A lone tryptophan sets the character of this site: a broad aromatic face on a helical surface otherwise crowded with acidic side chains. It belongs to a MafI family immunity protein from Actinomycetes, and the binder is a nanobody. Structures and outcomes alike are computed: each effect is a model's judgement of a predicted interface, and no experiment has tested it.

Target sequence: MNHTQYPQYRSRLIELLNDSPITRAKVIQDVRELIVVGEYDLAFDTLCEWIYEDDLPISTAYHARLQELADEMNAVELVQALLEQVKDPK

Starting nanobody: QVQLVESGGGSAQPGGSLRLSCAVSGSTLRVVLMGWFRQAPGKQRELVARILRVGDRTNYADSVKGRFTISRDNGWNTVYLQSNSLKPEDSAVYYCNVQFLDDDEDSALDYWGQGTQVTVSS

Co-folded model of the target and the binder:
Amino acid sequence: MNHTQYPQYRSRLIELLNDSPITRAKVIQDVRELIVVGEYDLAFDTLCEWIYEDDLPISTAYHARLQELADEMNAVELVQALLEQVKDPK
Amino acid sequence: QVQLVESGGGSAQPGGSLRLSCAVSGSTLRVVLMGWFRQAPGKQRELVARILRVGDRTNYADSVKGRFTISRDNGWNTVYLQSNSLKPEDSAVYYCNVQFLDDDEDSALDYWGQGTQVTVSS
Repeated sequence: MNHTQYPQYRSRLIELLNDSPITRAKVIQDVRELIVVGEYDLAFDTLCEWIYEDDLPISTAYHARLQELADEMNAVELVQALLEQVKDPK
Repeated sequence: QVQLVESGGGSAQPGGSLRLSCAVSGSTLRVVLMGWFRQAPGKQRELVARILRVGDRTNYADSVKGRFTISRDNGWNTVYLQSNSLKPEDSAVYYCNVQFLDDDEDSALDYWGQGTQVTVSS
């Protein structure tokens, strides 16, 4: 939240949410509402937190997309915690 | 049953401080996050601060950043909001909020306290 809001972060967060493994409707709604009002770091934190807490698997590609935003969202440690949940289908 | 009990509200002068507390009981489920929301008359409820279990990460609304500090006890049974440098625009009913992890994703896991009034004189 300490940075100027950027249109590329808004679209990236929407795509991350749509592609996420989250199935809880309340969580999806909460993250979407945060994106809509421009609270991008809170939206990112909420998305990652629930992937972590629900022990939801993510692909290497999805994790890399999270990593691209981690520094700007001040969330490097949170995204690193998700490495344990990376599951590739290969 | 889950109970959330807020305390620490009241009146303050501009520049003053209040410490809000919310005690959580009645559940054995793991807490995912705790937070504080507020609602002033005629306005929508807004997020003030949130603390997330992973890494004790905290998030704040821009309007309170640098002035308010959220924290919790070791057991995730109590969440606090240290509200410093209070302004008249901080006047609102403050609600604590807790989200629990439940295996049944159809369950409502979002719980709210009854609210505590904070009034900062103009």

Numbering runs sequentially along each chain. The tryptophan is target W50. Around it lie the acidic residues D45, E49, E53 and D54, with a greasy patch formed by L42, A75 and L78, and a basic edge at R24 and K26. In the starting model, binder V32 packs against W50, binder R30 pairs with target E53, and binder R57 forms a salt bridge with target D45. Binder E105 and D110, in CDR3, face the basic edge. Each trial below is compared with the running best, which at first is the starting nanobody.

## Trial 1: V32K and R50Y

Two mutations are made together, V32->K in CDR1 and R50->Y in CDR2. The pair is disfavored by the calculation, and the starting nanobody remains the running best. Before the change, V32 packs on target E49, W50 and E53, while R50 hydrogen-bonds to target T46. The model does not settle on a dependable placement for the variant, so its new contacts cannot be read. One plausible cost is the loss of a compact hydrophobic side chain beside W50, but the two mutations are not separated.

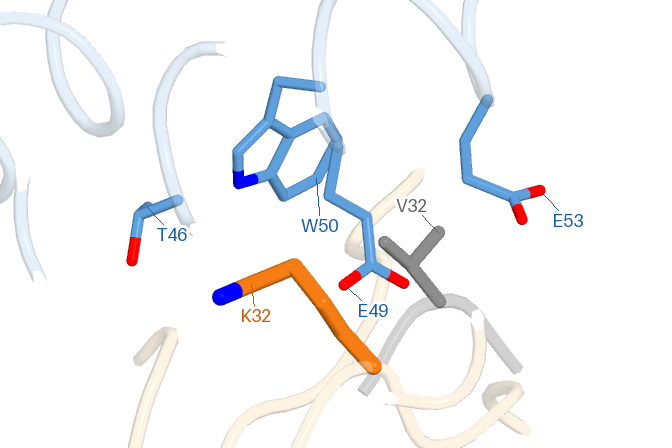
V32->K near target residues T46, E49, W50 and E53, with the old side chain in gray, the new one in orange and the target's residues in blue. Here and below, any dashes link polar atoms that lie close in one sampled model; some don't hold up in repeat predictions, and the text doesn't count them.

## Trial 2: G55L

The mutation G55->L places a branched hydrophobic side chain in CDR2. The modelled interface improves by a large margin, and L55 is carried forward. G55 has no steady contact with the target, whereas L55 packs on target E77. Nearby, R50 gains a hydrogen bond to the backbone of target L42, while R53 loses the one its own backbone makes with target E49. The likely benefit is added hydrophobic surface where glycine offers none.

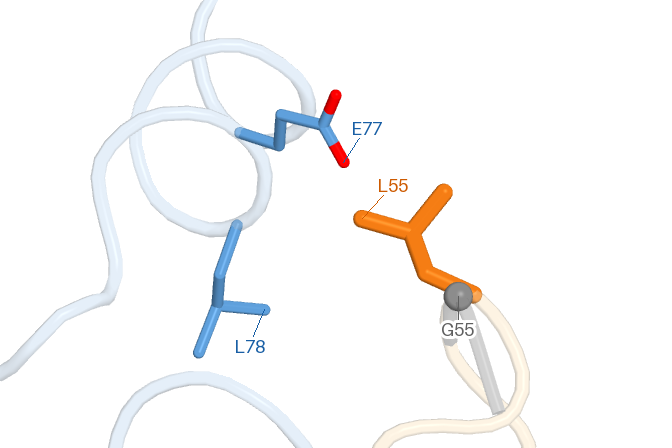
G55->L beside target residues E77 and L78.

## Trial 3: R57Q

In CDR2, R57->Q swaps a charged side chain for a neutral polar one. Predicted affinity is lower, and R57 is retained. R57 forms a salt bridge with target D45, hydrogen-bonds to the backbone of target N74 and packs on target A75 and L78. Q57 keeps hydrogen bonds to D45 and N74 but loses the salt bridge and the packing on A75 and L78. The loss of positive charge opposite D45 probably contributes.

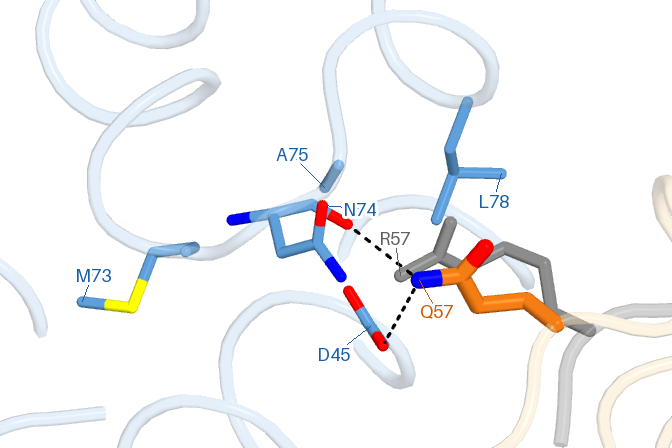
R57->Q near target residues D45, M73, N74, A75 and L78.

## Trial 4: L52N

L52->N, also in CDR2, replaces a hydrophobic side chain with a polar amide. This variant ranks higher than the running best and takes its place. L52 packs on target D45 and E49; N52 still packs on E49 and now hydrogen-bonds to D45. Binder R50 also gains a salt bridge with D45 and packing on L42. An amide probably suits these two acidic neighbors better than a purely greasy side chain does.

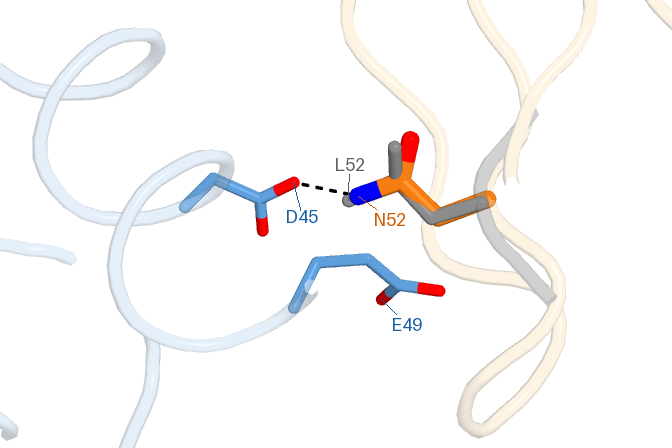
L52->N beside target residues D45 and E49.

## Trial 5: R57Y

Position 57 changes again, this time by R57->Y, an aromatic replacement. The mutation is predicted to impair binding severely, so the running best stands. Y57 has no steady contact with the target, and the whole predicted pose shifts. The salt bridge with D45, the hydrogen bond to N74 and the packing on A75 and L78 all disappear, as do some contacts of neighboring R53 and V54. Tyrosine's ring evidently does not stand in for arginine's charge here, at least in the model.

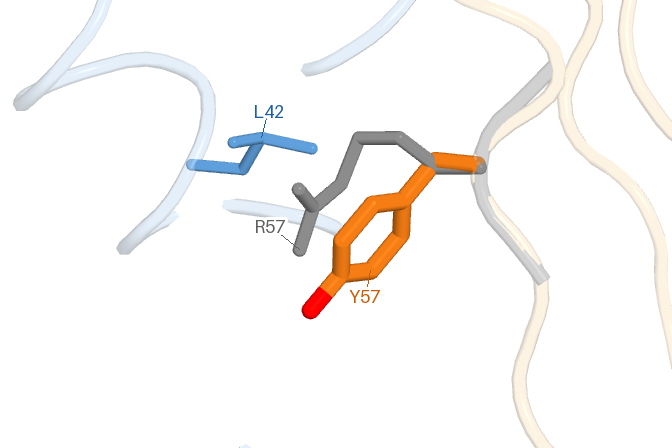
R57->Y near target residue L42, with the old binder laid onto the new pose.

## Trial 6: L55G and E105G

This trial pairs L55->G in CDR2 with E105->G in CDR3. Together they rank far lower, and neither is kept. In the running best, L55 packs on target E77, while E105 hydrogen-bonds to target T23 and packs on T23 and R24. The variant's own placement is too uncertain to interpret. Both mutations strip away a side chain that touches the target, which may explain the drop, though not how much each one costs.

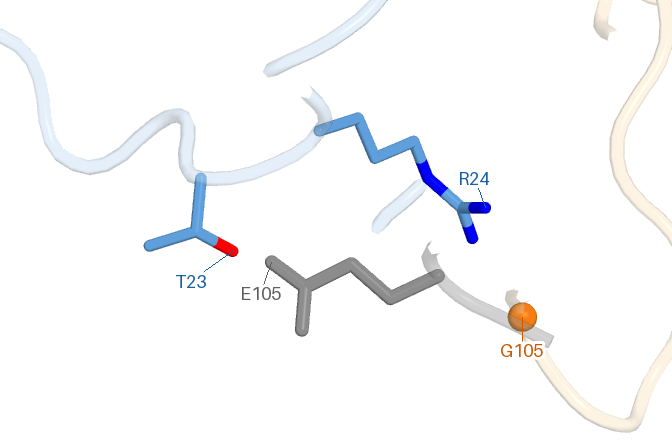
E105->G near target residues T23 and R24, with the variant laid onto the earlier design's pose.

## Trial 7: F100Y

F100->Y adds a single hydroxyl group to an aromatic side chain in CDR3. The calculation disfavors it, and F100 stays. F100 only grazes target W50, and Y100 makes no steady contact at all. Binder A108 gains packing on W50, but R53 loses its packing on E53, and E105 its packing on T23 and R24. The extra polarity may be unwelcome near W50, although so light an original contact leaves the result only partly explained.

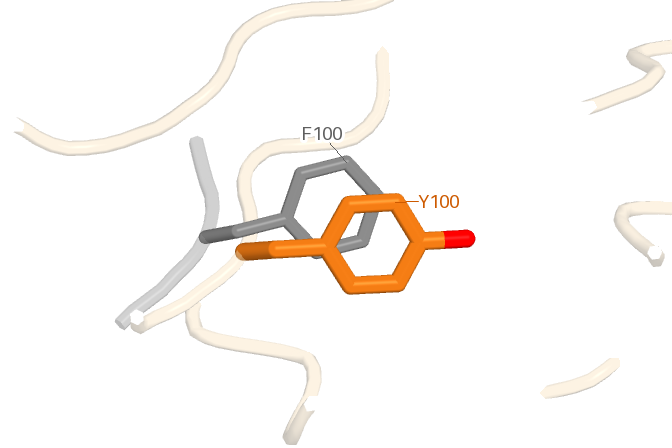
F100->Y in CDR3, with no target residue close enough to be drawn.

## Trial 8: R57K

R57->K exchanges one positive side chain for another. Predicted affinity is much lower, and the running best does not change. Surprisingly, K57 keeps the salt bridge with D45, the hydrogen bond to the backbone of N74 and the packing on A75 and L78. The losses lie next door: R50 gives up its salt bridge with D45, N52 its hydrogen bond to D45, and V54 its packing on E53. Positive charge alone is therefore not enough at position 57, and the contacts do not fully account for so large a fall.

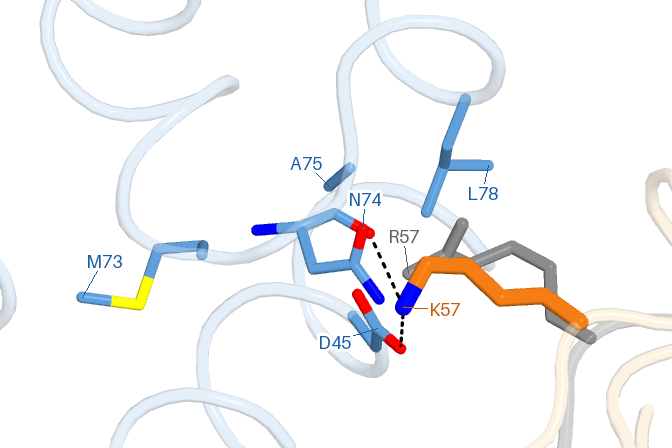
R57->K near target residues D45, M73, N74, A75 and L78.

## Trial 9: V54L

V54->L lengthens a hydrophobic side chain in CDR2. The modelled interface is essentially unchanged, and V54 is retained. Both residues hydrogen-bond to target E49 through their backbone and pack on Y52 and L78. L54 adds packing on A81 but gives up packing on E49 and E53. The likely reading is a simple exchange, with one hydrophobic side chain doing much the same work as the other.

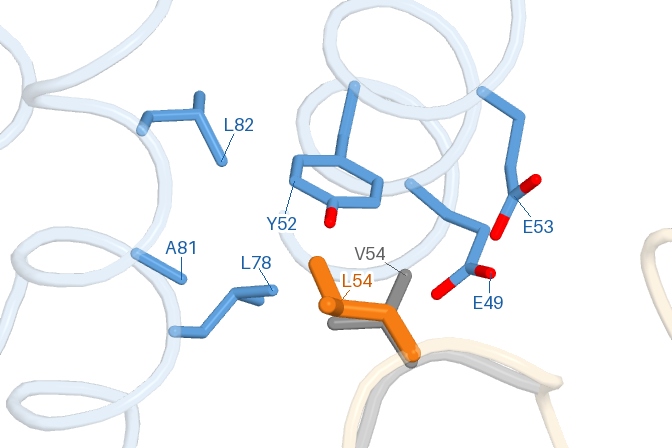
V54->L near target residues E49, Y52, E53, L78, A81 and L82.

## Trial 10: R57S and N59Q

R57->S and N59->Q, both in CDR2, are tested as a pair. The combination is strongly disfavored by the calculation and is set aside. R57 brings its salt bridge with D45 and its contacts with N74, A75 and L78; N59 packs on target L42. No reliable placement emerges for either new side chain. Serine is too short and uncharged to replace arginine's reach and charge, a probable part of the cost, but the share due to N59->Q is unknown.

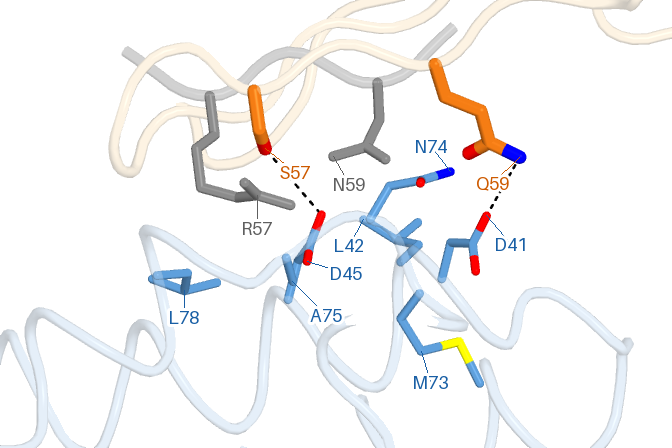
R57->S and N59->Q near target residues D41, L42, D45, M73, N74, A75 and L78.

## Trial 11: N59D and S107F

Here N59->D in CDR2 accompanies S107->F in CDR3. Binding is predicted to be impaired, and by a wide margin; the running best is untouched. N59 packs on target L42, and S107 only brushes target K26. The variant's contacts are too poorly defined to read. A new negative charge near target D45 is one likely source of trouble, but the bulky phenylalanine could matter as much.

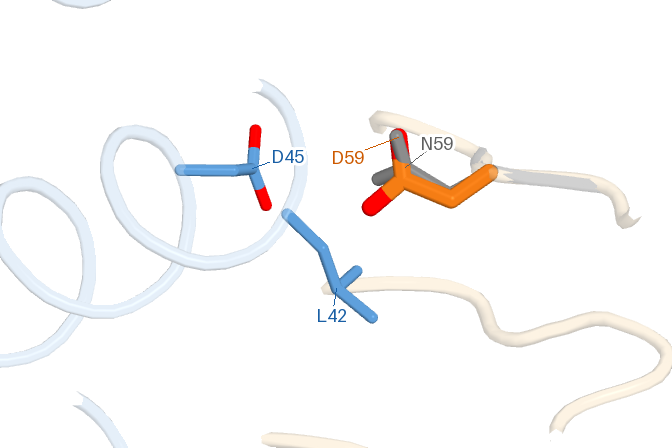
N59->D near target residues L42 and D45, with the variant laid onto the earlier design's pose.

## Trial 12: L33W

L33->W puts a large aromatic side chain in CDR1. The variant ranks far lower, leaving L33 in place. Despite its size, W33 touches target W50 as lightly as L33 does. Around it, R50 trades its salt bridge with D45 for one with E49, N52 loses its hydrogen bond to D45, and V32 loses its packing on E49. L55 does gain packing on L78. The added bulk may disturb the surrounding loops without earning contact of its own.

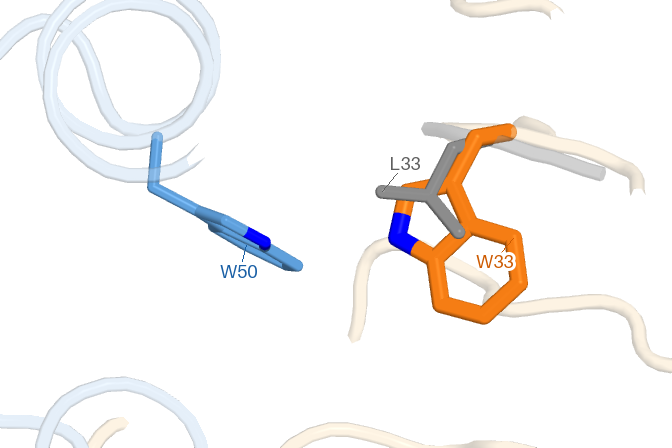
L33->W beside target residue W50.

## Trial 13: R30M and E105S

R30->M in CDR1 and E105->S in CDR3 each remove a charge. The modelled interface deteriorates sharply, and both original residues stay. R30 forms a salt bridge with target E53, which M30 hardly reaches. E105 hydrogen-bonds to T23 and packs on T23 and R24, whereas S105 has no steady contact. Losing charges that complement E53 and R24 is a reasonable explanation, shared between the two mutations.

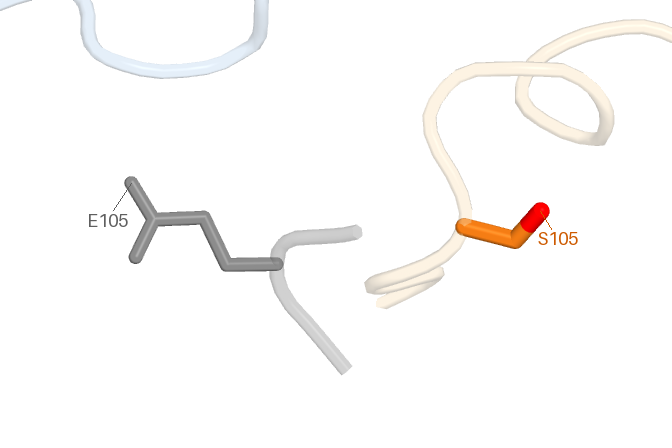
E105->S in CDR3, with the old binder laid onto the new pose and no target residue close enough to be drawn.

## Trial 14: L33N and L101R

L33->N in CDR1 is combined with L101->R in CDR3. The pair is favored by the calculation, and both mutations enter the running best. N33 has no steady contact with the target. R101 keeps the packing of L101 on W50 and E53 and adds a salt bridge with target D54, despite lying near the like-charged R24. R50 again moves its salt bridge to E49, as in trial 12, so that shift alone decides neither outcome. The new charge pair probably helps, but the contribution of N33 is not isolated.

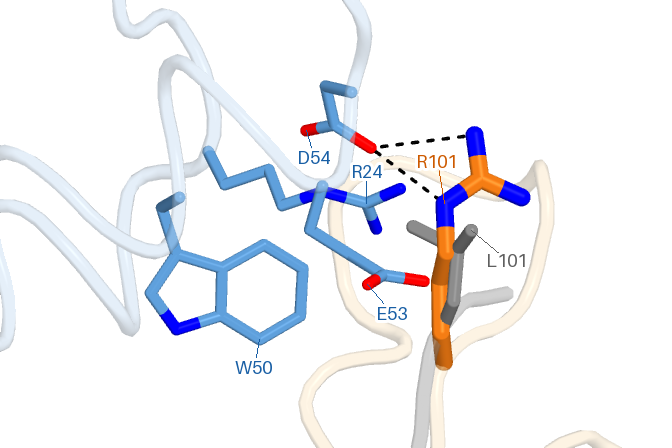
L101->R near target residues R24, W50, E53 and D54.

## Trial 15: S107G

S107->G removes a small polar side chain from CDR3. Predicted affinity is about the same, and S107 is kept. The serine barely meets target R24; G107 hydrogen-bonds to R24 through its backbone. The side chain probably contributes little here, so losing it costs little.

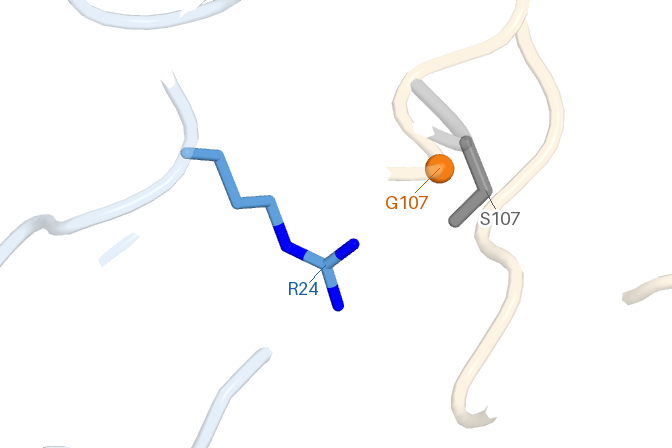
S107->G beside target residue R24.

## Trial 16: L55E and S107V

L55->E in CDR2 is joined by S107->V in CDR3. Together they are predicted to impair binding badly, and the running best holds. L55 packs on target E77 and L78, while E55 sits close to E77 with the same negative charge. V107 makes no steady contact. R53 gains a salt bridge with E53, yet R50 loses the one with D45. Repulsion between E55 and E77 is the likeliest cause, though S107->V may add to it.

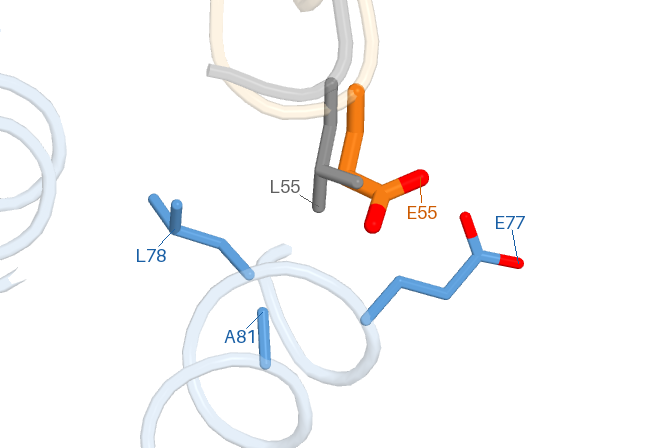
L55->E near target residues E77, L78 and A81.

## Trial 17: V32Y and N52Y

V32->Y in CDR1 and N52->Y in CDR2 introduce two aromatic side chains. The calculation places the pair far below the running best, which is kept. V32 packs on W50 and E53; N52 packs on and hydrogen-bonds to E49. The model gives no trustworthy position for either tyrosine. Two larger side chains may simply crowd this region, but the trial cannot say which one matters more.

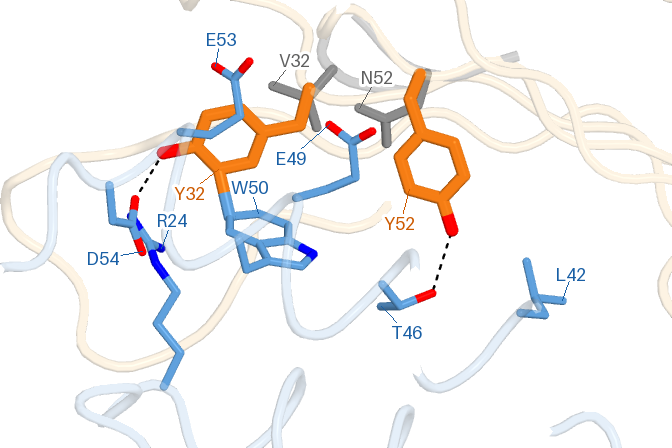
V32->Y and N52->Y near target residues R24, L42, T46, E49, W50, E53 and D54.

## The final design

The overall best is the design from trial 14, which carries L33->N, L52->N, G55->L and L101->R. It ranks far above the starting nanobody, and its interface is predicted with confidence.

Final sequence: QVQLVESGGGSAQPGGSLRLSCAVSGSTLRVVNMGWFRQAPGKQRELVARINRVLDRTNYADSVKGRFTISRDNGWNTVYLQSNSLKPEDSAVYYCNVQFRDDDEDSALDYWGQGTQVTVSS

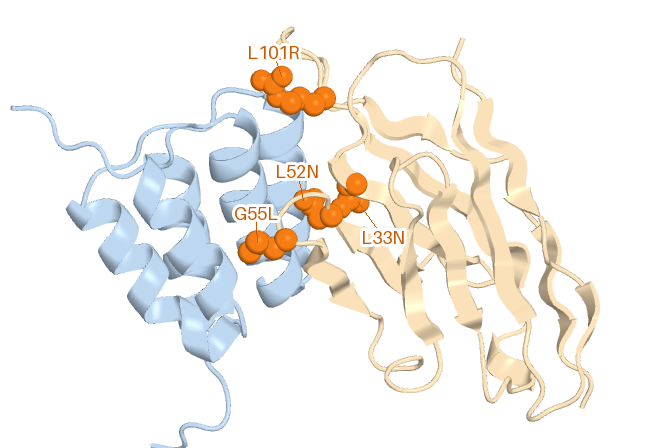
The whole final complex, with the target in pale blue, the binder in pale orange and the side chains that differ from the start as orange spheres.

## What this target wants from a binder

The predictions favor a binder that answers the target's acidic surface with well-placed positive charge. Position 57 gives the clearest lesson: arginine ranks above glutamine, lysine and tyrosine, each tested alone, and serine fails in a pair. R57 reaches D45, N74, A75 and L78 together, and even lysine is a poor substitute. R50 bridges D45 and E49, R30 pairs with E53, and R101 with D54, though these three positions were changed only alongside others.

Position 55 wants a hydrophobic side chain against E77 and L78. Leucine is far better than glycine there, and glutamate, though tested in a pair, looks a poor choice beside E77. Position 54 accepts valine or leucine equally. At position 52, a small amide beside E49 is preferred to leucine, while tyrosine is doubtful. A compact V32 against W50 is worth keeping, since both of its replacements fell in pairs.

At the basic edge, acidic residues suit the target: E105 meets T23, and D110 pairs with K26. Removing E105 coincided with large losses, again only in pairs. Position 107 matters little when serine becomes glycine.

What to avoid is added bulk at position 33, a hydroxyl on F100, and negative charge facing D45 or E77. Position 59 is best left as asparagine until its mutations are tested singly.